Researcher: The target is an SCP2 sterol-binding domain-containing protein from unclassified Aureispira: MTAKEFILGFPDRINPESLEGKGDTCFHFKISGDGGGEFTAVIKGNEFSVVEGLENEAKCVITTSDKVLMAIINREQNPMTAVMFGKLKISNLNEMTKFAKPLGLM

The starting binder is a nanobody, numbered sequentially along its chain: EVQLVESGGGLVQPGGSLRLSCAASDYTVSKLPMGWYRQAPGKGREFVAAISRGGSTLYADSVKGRFTISRDNSKNTVYLQMNSLRAEDTAVYYCAADPDRDSPDYYWGQGTQVTVSS

Computed backbone of the complex, before any changes:
């Protein structure tokens, strides 16, 4: 599964109840490599949508490579080590912490 | 070509200490993000400790307070000080260096055996 396929599939994997009480938010994903791309994920109410491209104003920007993202998802790369080593950049750690588990990143 | 050479492993009793060394082939390699991983018989390789380019450190919960990673750039060497060793720390310990932020692949050393036994 490519990083693009994984990100575009967020709406199908997210349990809407996991989003309750967390508020509205917008993430940008900037994923380098052949299996990557740029994506916007919007959480509004209990609805979660993803589109290709960078739209809206994001509260949190996630920057990484396709290979690093999939290694984190597959439990082959420790995400905290990836941040420390510069393999994964997170512009808003508080927002990421709130949504990490619903997004499958932690 | 990157070369990492671990040393300092051995047999030690529970509660004892060992210091592992990882010598890097040159100063460019010694400035990379580096870490220690371990693999017990029949298990996968697991994270132990890491040190960033800037000297920040991260530890696995199982070793916090007992293990310390450090770097000596003048010697192109990263260390793992292991105190209060337990039987569950028995493993082959590998040094790793991270050459490429866009890849999950690391350079690996050959490993050094640590055995904690009565």
């Amino acid at each position: 599964m490519t990083a693009k396929e994984f990100i575009l599939g967020f709406p199908d994997r997210i349990n809407p109840e996991s989003l309750e009480g967390k508020g509205d938010t917008c993430f940008h994903f900037k994923i380098s490599g052949d299996g990557g791309g740029e994506f916007t994920a919007v959480i509004k109410g209990n609805e979660f949508s993803v589109v290709e491209g960078l739209e809206n104003e994001a509260k949190c920007v996630i920057t990484t490579s396709d290979k690093v993202l999939m290694a984190i998802i597959n439990r082959e790369q420790n995400p905290m080590t990836a941040v420390m080593f510069g393999k994964l950049k997170i512009s808003n750690l508080n927002e990421m912490t709130k949504f990490a588990k619903p997004l499958g990143l932690m | 070509e990157v070369q990492l050479v671990e040393s300092g492993g051995g047999l030690v009793q529970p509660g004892g200490s060992l210091r592992l060394s990882c010598a890097a082939s040159d100063y460019t390699v010694s400035k990379l993000p580096m870490g220690w991983y371990r693999q017990a018989p029949g298990k996968g390789r697991e994270f132990v400790a890491a040190i960033s380019r800037g000297g920040s450190t991260l530890y696995a919960d199982s070793v916090k307070g007992r293990f310390t990673i450090s770097r000596d750039n003048s010697k192109n060497t990263v260390y793992l000080q292991m105190n209060s060793l337990r039987a569950e720390d028995t493993a082959v310990y590998y040094c790793a260096a991270d050459p490429d932020r866009d890849s999950p692949d690391y350079y690996w050393g050959q490993g050094t055996q640590v055995t904690v036994s009565s």

All structures and binding outcomes here are computed, not measured.

The binder's Leu58, in CDR2, rests against target Met80, Thr81 and Met84. With Leu58Tyr, would predicted binding get stronger?

Modeller: No, it would weaken, and the mutant cannot be placed reliably. Leucine probably fits this largely greasy helical surface better than a bulkier ring.

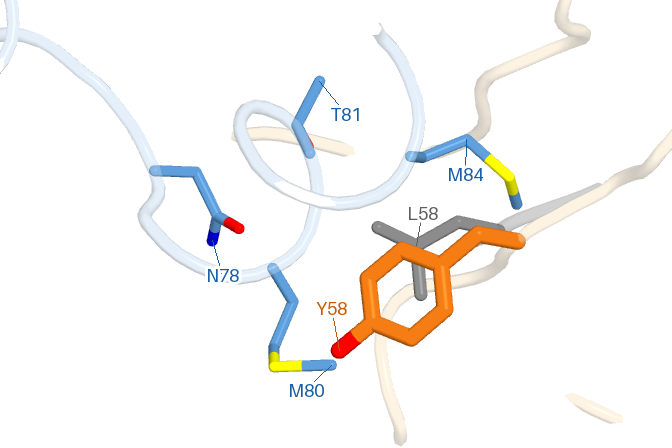
Leu58Tyr near target Met80, Thr81 and Met84, with the old side chain gray, the new one orange and target residues blue. Dashes in these pictures mark polar contacts in a single prediction; the description keeps to bonds found in a majority of the models.

Researcher: Binder Ser52 touches target Met84, and CDR3's Tyr106 hydrogen-bonds to target Gln77 and lies against Lys87. In which direction do Ser52Phe, Leu58Asp and Tyr106Ile push predicted binding?

Modeller: Downward, with no dependable pose. Putting charge beside methionines or removing tyrosine's hydroxyl could each hurt, but their effects are inseparable here.

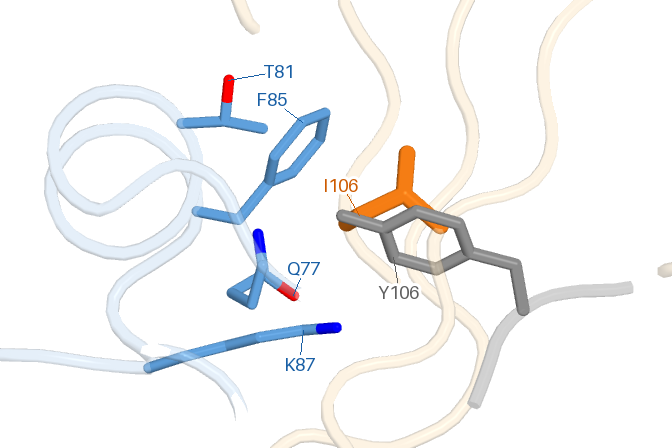
Tyr106Ile with target Gln77, Phe85 and Lys87.

Researcher: In CDR2, Ala50 sits against target Phe85, while Ser56 grazes Met84. Do Ala50Tyr and Ser56Lys reduce predicted affinity?

Modeller: Yes, they do. The pose is uncertain, though crowding at binder position 50 is one possible cause.

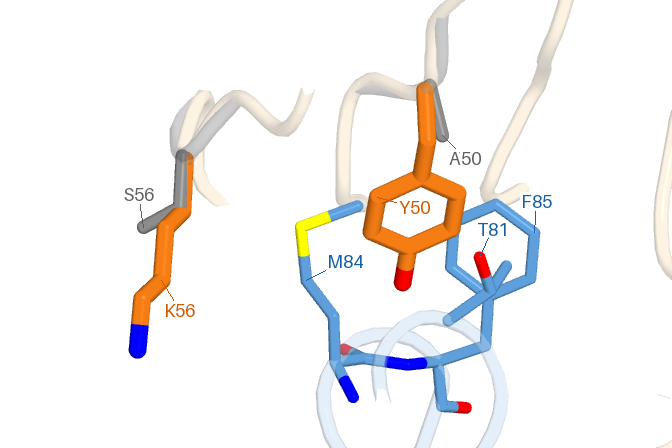
Ala50Tyr and Ser56Lys laid onto the earlier design's pose, near target Thr81, Met84 and Phe85.

Researcher: CDR3's Arg101 leans on target Lys87, close to the similarly charged Lys89. What's the predicted verdict on Arg101Lys?

Modeller: Favorable: stronger binding, making this the running best. Lys101 keeps the Lys87 contact but no longer sits close to Lys89. It is still positive, so the gain probably comes from where the charge lies.

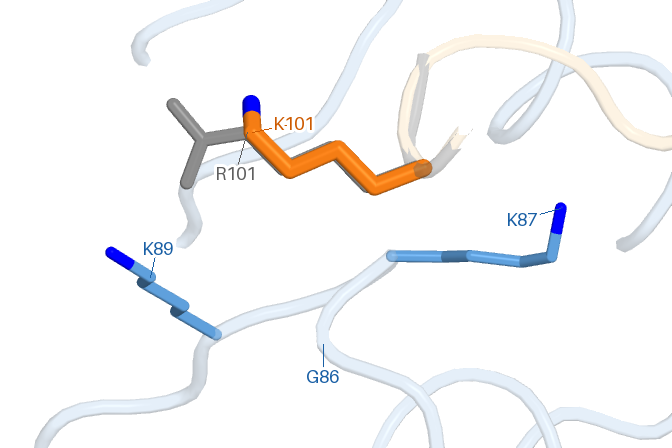
Arg101Lys with target Lys87 and Lys89.

Researcher: In CDR1, Met34 only brushes target Phe85, and Gly35 has no steady contact. Would Met34Tyr with Gly35Glu bind any differently from the running best?

Modeller: Yes, more strongly in the prediction, and both carry forward. Tyr34 stays peripheral, while Glu35 reaches target Thr81 and Phe85. Binder Phe47 also gains Thr81 and Ala50 gains Met84, although Asp100 loses a backbone hydrogen bond to Lys87. Fuller coverage of the helix may explain the gain, but neither mutation is isolated.

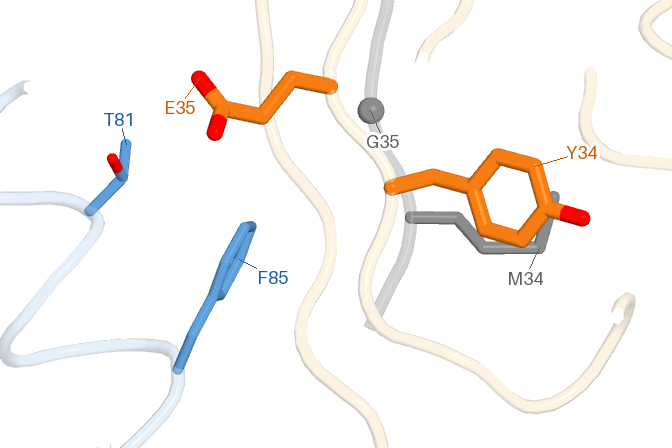
Gly35Glu and Met34Tyr with target Thr81 and Phe85.

Researcher: Binder Ser52 touches target Met84, Asp102 makes a backbone hydrogen bond to Ser65, and Tyr106 now meets Gln77 and Phe85. Would Ser52Phe, Asp102Ser and Tyr106Phe strengthen predicted binding?

Modeller: No, it would weaken sharply, leaving no trustworthy pose. Phenylalanine cannot make tyrosine's hydrogen bond to Gln77, which may contribute.

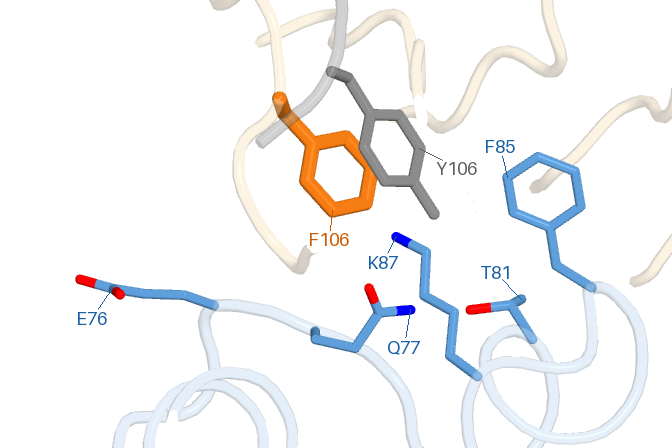
Tyr106Phe with target Gln77, Phe85 and Lys87.

Researcher: CDR3's Pro104 nestles against Lys67, Val68 and Ala71 on a target helix. Which way does Pro104Glu push predicted binding?

Modeller: Steeply downward, and the binder finds no settled position. Proline likely both stiffens the loop and suits this mostly nonpolar patch, whereas flexible, charged glutamate does neither.

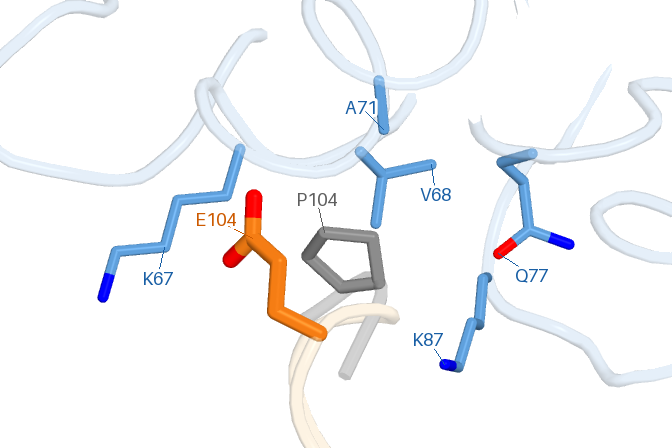
Pro104Glu with target Lys67, Val68 and Ala71.

Researcher: Binder Ser52 contacts target Met84, and Thr57 skims it. CDR3's Asp98 touches Phe85 and forms a salt bridge with Lys87. Do Ser52Asp, Thr57Lys and Asp98Ser reduce predicted affinity?

Modeller: No, they raise it, and all three join the running best. Asp52 reaches both Met84 and Phe85, while Lys57 stays marginal. Ser98 keeps the Phe85 contact and hydrogen-bonds to Lys87. The salt bridge appears dispensable in this combination, though no single mutation can take the credit.

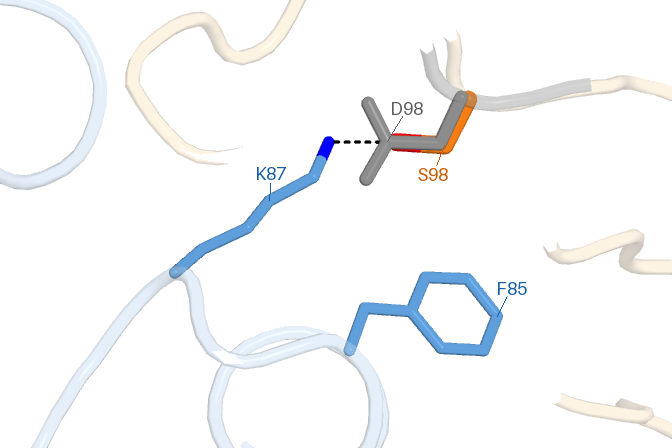
Asp98Ser with target Phe85 and Lys87.

Researcher: Binder Ile51 lightly touches target Met84 and Phe85, Asp100 grazes Lys87, and Pro104 occupies its helical patch. What's the predicted verdict on Ile51Tyr, Asp100Glu and Pro104Met?

Modeller: Very unfavorable: much weaker binding, without a credible pose. Losing proline's rigidity is plausible as a cause, but the other mutations may matter too.

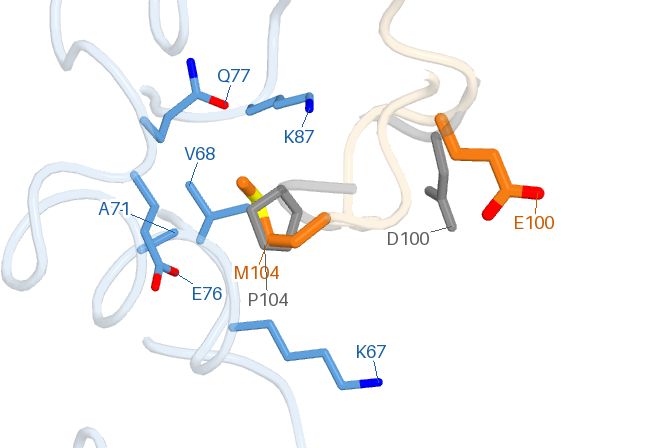
Pro104Met and Asp100Glu with target Lys67, Val68, Ala71 and Lys87.

Researcher: Binder Ser98 and Lys101 both contact target Lys87, and Tyr106 bridges Gln77 and Phe85. Would Ser98Arg, Lys101Tyr and Tyr106Ala bind differently from the running best?

Modeller: Yes, far more weakly in the prediction, with the pose unresolved. Arginine could repel Lys87, and alanine gives up both a ring and a hydrogen-bonding group.

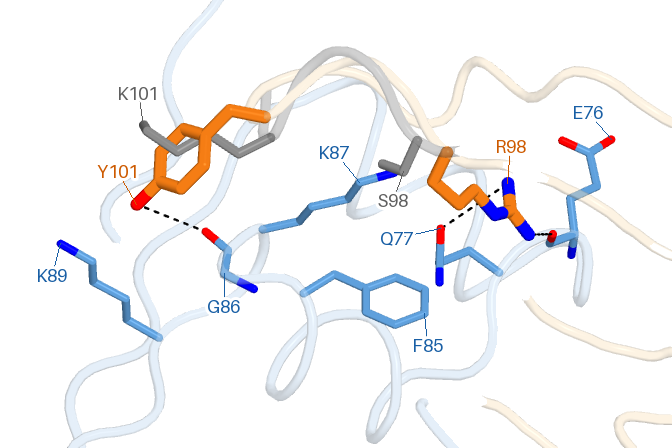
Ser98Arg and Lys101Tyr with target Phe85, Lys87 and Lys89.

Researcher: Take the binder's Asp100 near target Lys87, Pro104 on the helix, and Tyr106 at Gln77 and Phe85. Would Asp100Asn, Pro104Asp and Tyr106Phe strengthen predicted binding?

Modeller: No, it would fall greatly. Asn100 remains marginal, while Asp104 loses Val68 and sits near the target's negative Glu76. Phe106 still touches Gln77 but loses the hydrogen bond and Phe85, and binder Ala50 leaves Met84. Repulsion and lost contacts probably add up.

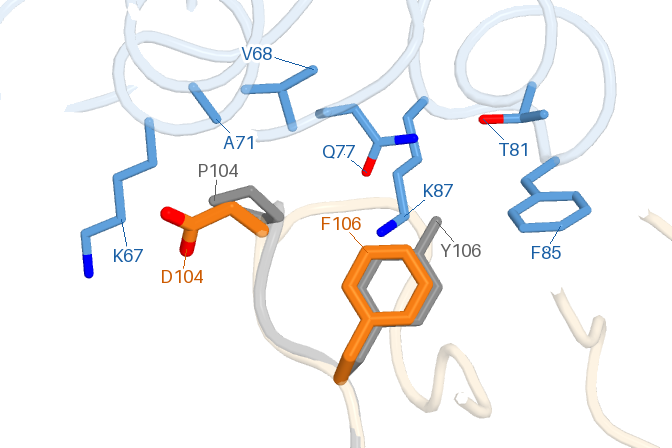
Pro104Asp and Tyr106Phe with target Lys67, Val68, Ala71, Gln77 and Phe85.

Researcher: Binder Glu35 now hydrogen-bonds to target Thr81 and touches Phe85, Ser56 brushes Met84, and Asp102 bonds to Ser65. In which direction do Glu35Gln, Ser56Arg and Asp102Asn push predicted binding?

Modeller: Far downward, yet all three positions keep their contacts. Binder Ala50 loses Met84, while Phe47 gains Asn78 and Asp100 regains its Lys87 bond. The contacts don't explain the drop. Each mutation makes the binder more positive, which might be unwelcome near the target's lysines.

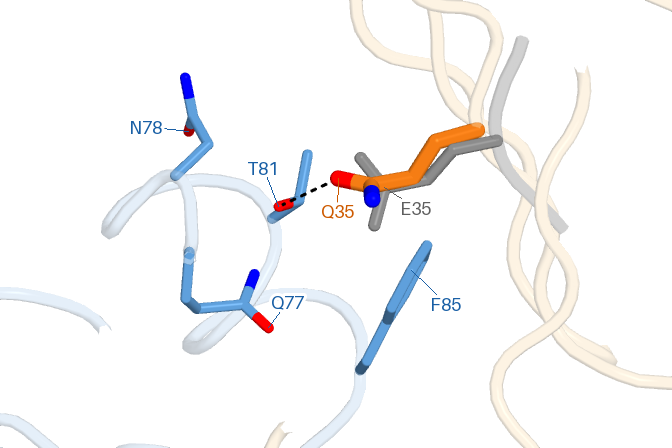
Glu35Gln with target Asn78, Thr81 and Phe85.

Researcher: CDR1's Pro33 rests on target Phe85, binder Asp52 on Met84 and Phe85, and Pro104 on its helix. Do Pro33Asp, Asp52Glu and Pro104Ala reduce predicted affinity?

Modeller: Yes, greatly. Asp33 and Glu52 keep their partners, but Ala104 only skims the helix, and binder Ala50 loses Met84. Alanine may be too small for the patch, and replacing two prolines may loosen the loops.

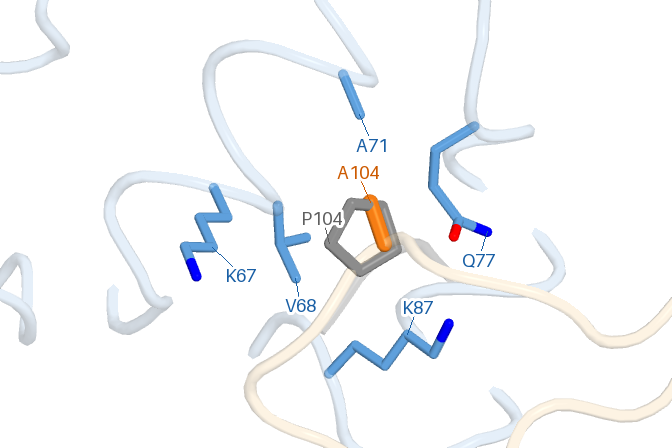
Pro104Ala with target Lys67, Val68 and Ala71.

Researcher: CDR2's Lys57 makes only glancing contact with target Met84. What's the predicted verdict on Lys57Arg?

Modeller: Indifferent: no real change, so the running best keeps lysine. Arginine is just as peripheral, and presumably either long, positive side chain serves there.

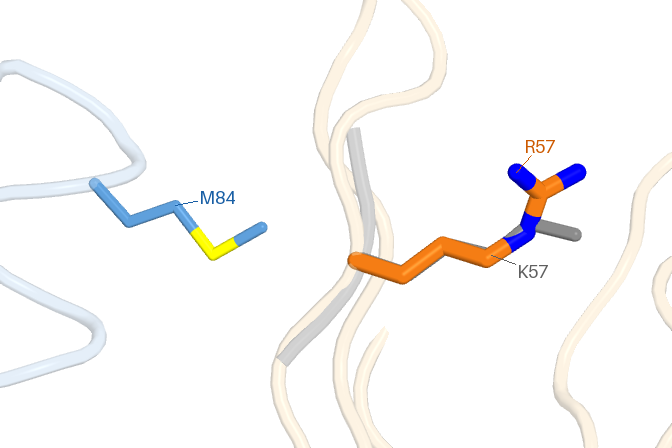
Lys57Arg with target Met84.

Researcher: Return to binder Pro33 on target Phe85, and Pro104 on Lys67, Val68 and Ala71. Would Pro33Asn with Pro104Met bind differently from the running best?

Modeller: Yes, predicted binding is far weaker. Asn33 keeps Phe85, but Met104 misses Ala71. Elsewhere, binder Ala50 loses Met84, Ser98 loses Phe85 and Asp102 loses Ser65, while Phe47 gains Asn78 and Lys101 gains Gly86. This reshuffling suggests that the prolines help seat the binder, and that a nonpolar side chain at 104 may not suffice.

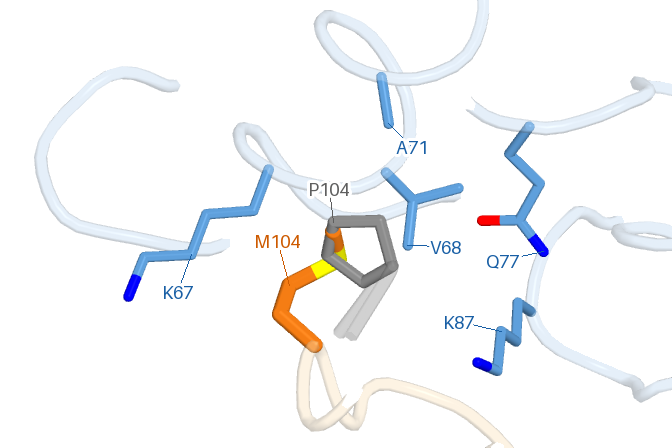
Pro104Met with target Lys67, Val68 and Ala71.

Researcher: Binder Tyr34 and Ile51 sit at the fringe of target Phe85, while Ser98 touches it and bonds to Lys87. Would Tyr34Ile, Ile51Arg and Ser98Ala strengthen predicted binding?

Modeller: No, it would weaken severely, with no reliable placement. Alanine lacks serine's hydroxyl. Positions 34 and 51 also usually face a nanobody's core, so disturbed loop support is another possibility.

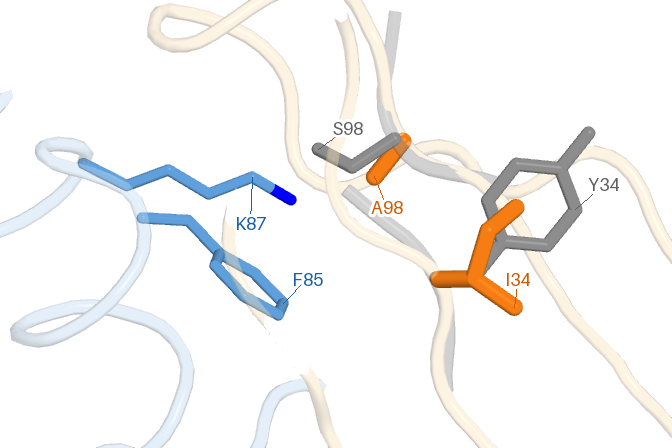
Ser98Ala and Tyr34Ile with target Phe85 and Lys87.

Researcher: Binder Ala50 now lies against both target Met84 and Phe85. Which way does Ala50Tyr alone push predicted binding?

Modeller: Sharply downward. Tyr50 touches Thr81 and Met84 but loses Phe85, and binder Asp52 loses both its partners. The ring probably wedges the surfaces apart, consistent with the earlier mutant carrying it.

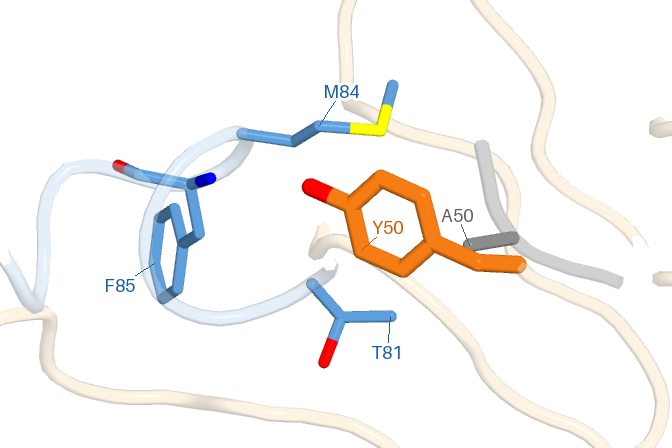
Ala50Tyr with target Thr81, Met84 and Phe85.

Researcher: CDR2's Ile51 only grazes target Met84 and Phe85. Does Ile51Trp reduce predicted affinity?

Modeller: Yes, by a lot. Trp51 touches the target just as lightly, and neighboring Ala50 loses Met84. Direct contacts explain little. Mutants with tyrosine or arginine here also fared badly, so larger residues may distort the base of CDR2.

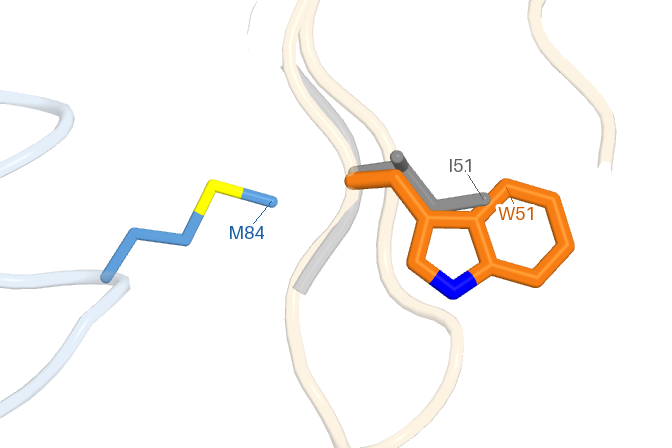
Ile51Trp with target Met84.

Researcher: Which design comes out best overall?

Modeller: The one combining Met34Tyr, Gly35Glu, Ser52Asp, Thr57Lys, Asp98Ser and Arg101Lys. It is predicted to bind far better than the start, with moderate confidence in the interface.

Its sequence is: EVQLVESGGGLVQPGGSLRLSCAASDYTVSKLPYEWYRQAPGKGREFVAAIDRGGSKLYADSVKGRFTISRDNSKNTVYLQMNSLRAEDTAVYYCAASPDKDSPDYYWGQGTQVTVSS

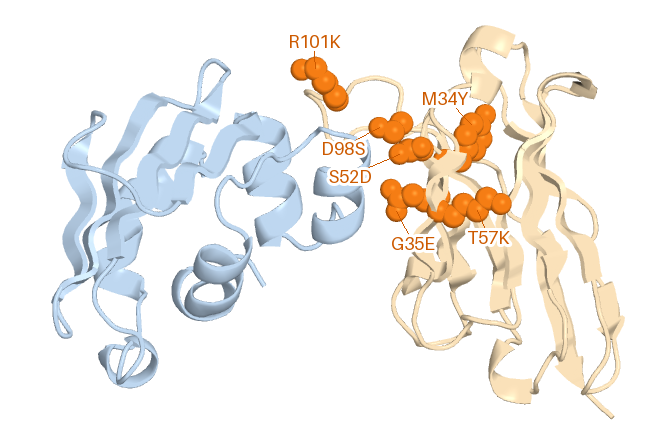
The whole final complex, with the target pale blue, the binder pale orange and side chains that differ from the start as orange spheres.

Researcher: What does this target want from a binder?

Modeller: The predictions favor close coverage of the target helix bearing Met80, Thr81, Met84 and Phe85. The binder supplies this with tiny Ala50, compact Pro33 and Asp52, nonpolar Leu58, framework Phe47, and Glu35 hydrogen-bonding to Thr81.

In CDR3, they favor Pro104 against target Lys67, Val68 and Ala71, and Tyr106 offering its hydroxyl to Gln77 and its ring to Phe85. Target Lys87 is met by small, polar Ser98, by lysine in preference to arginine at 101, and by a backbone hydrogen bond from Ser103. Another links binder Asp102 to target Ser65.

They disfavor bulky rings at binder positions 50, 51 and 58, positive charge close to target Lys89, and replacing Pro104, especially with an acid. Preferences at 33, 34, 35, 52, 98, 102 and 106 are less certain, because those positions only change alongside others.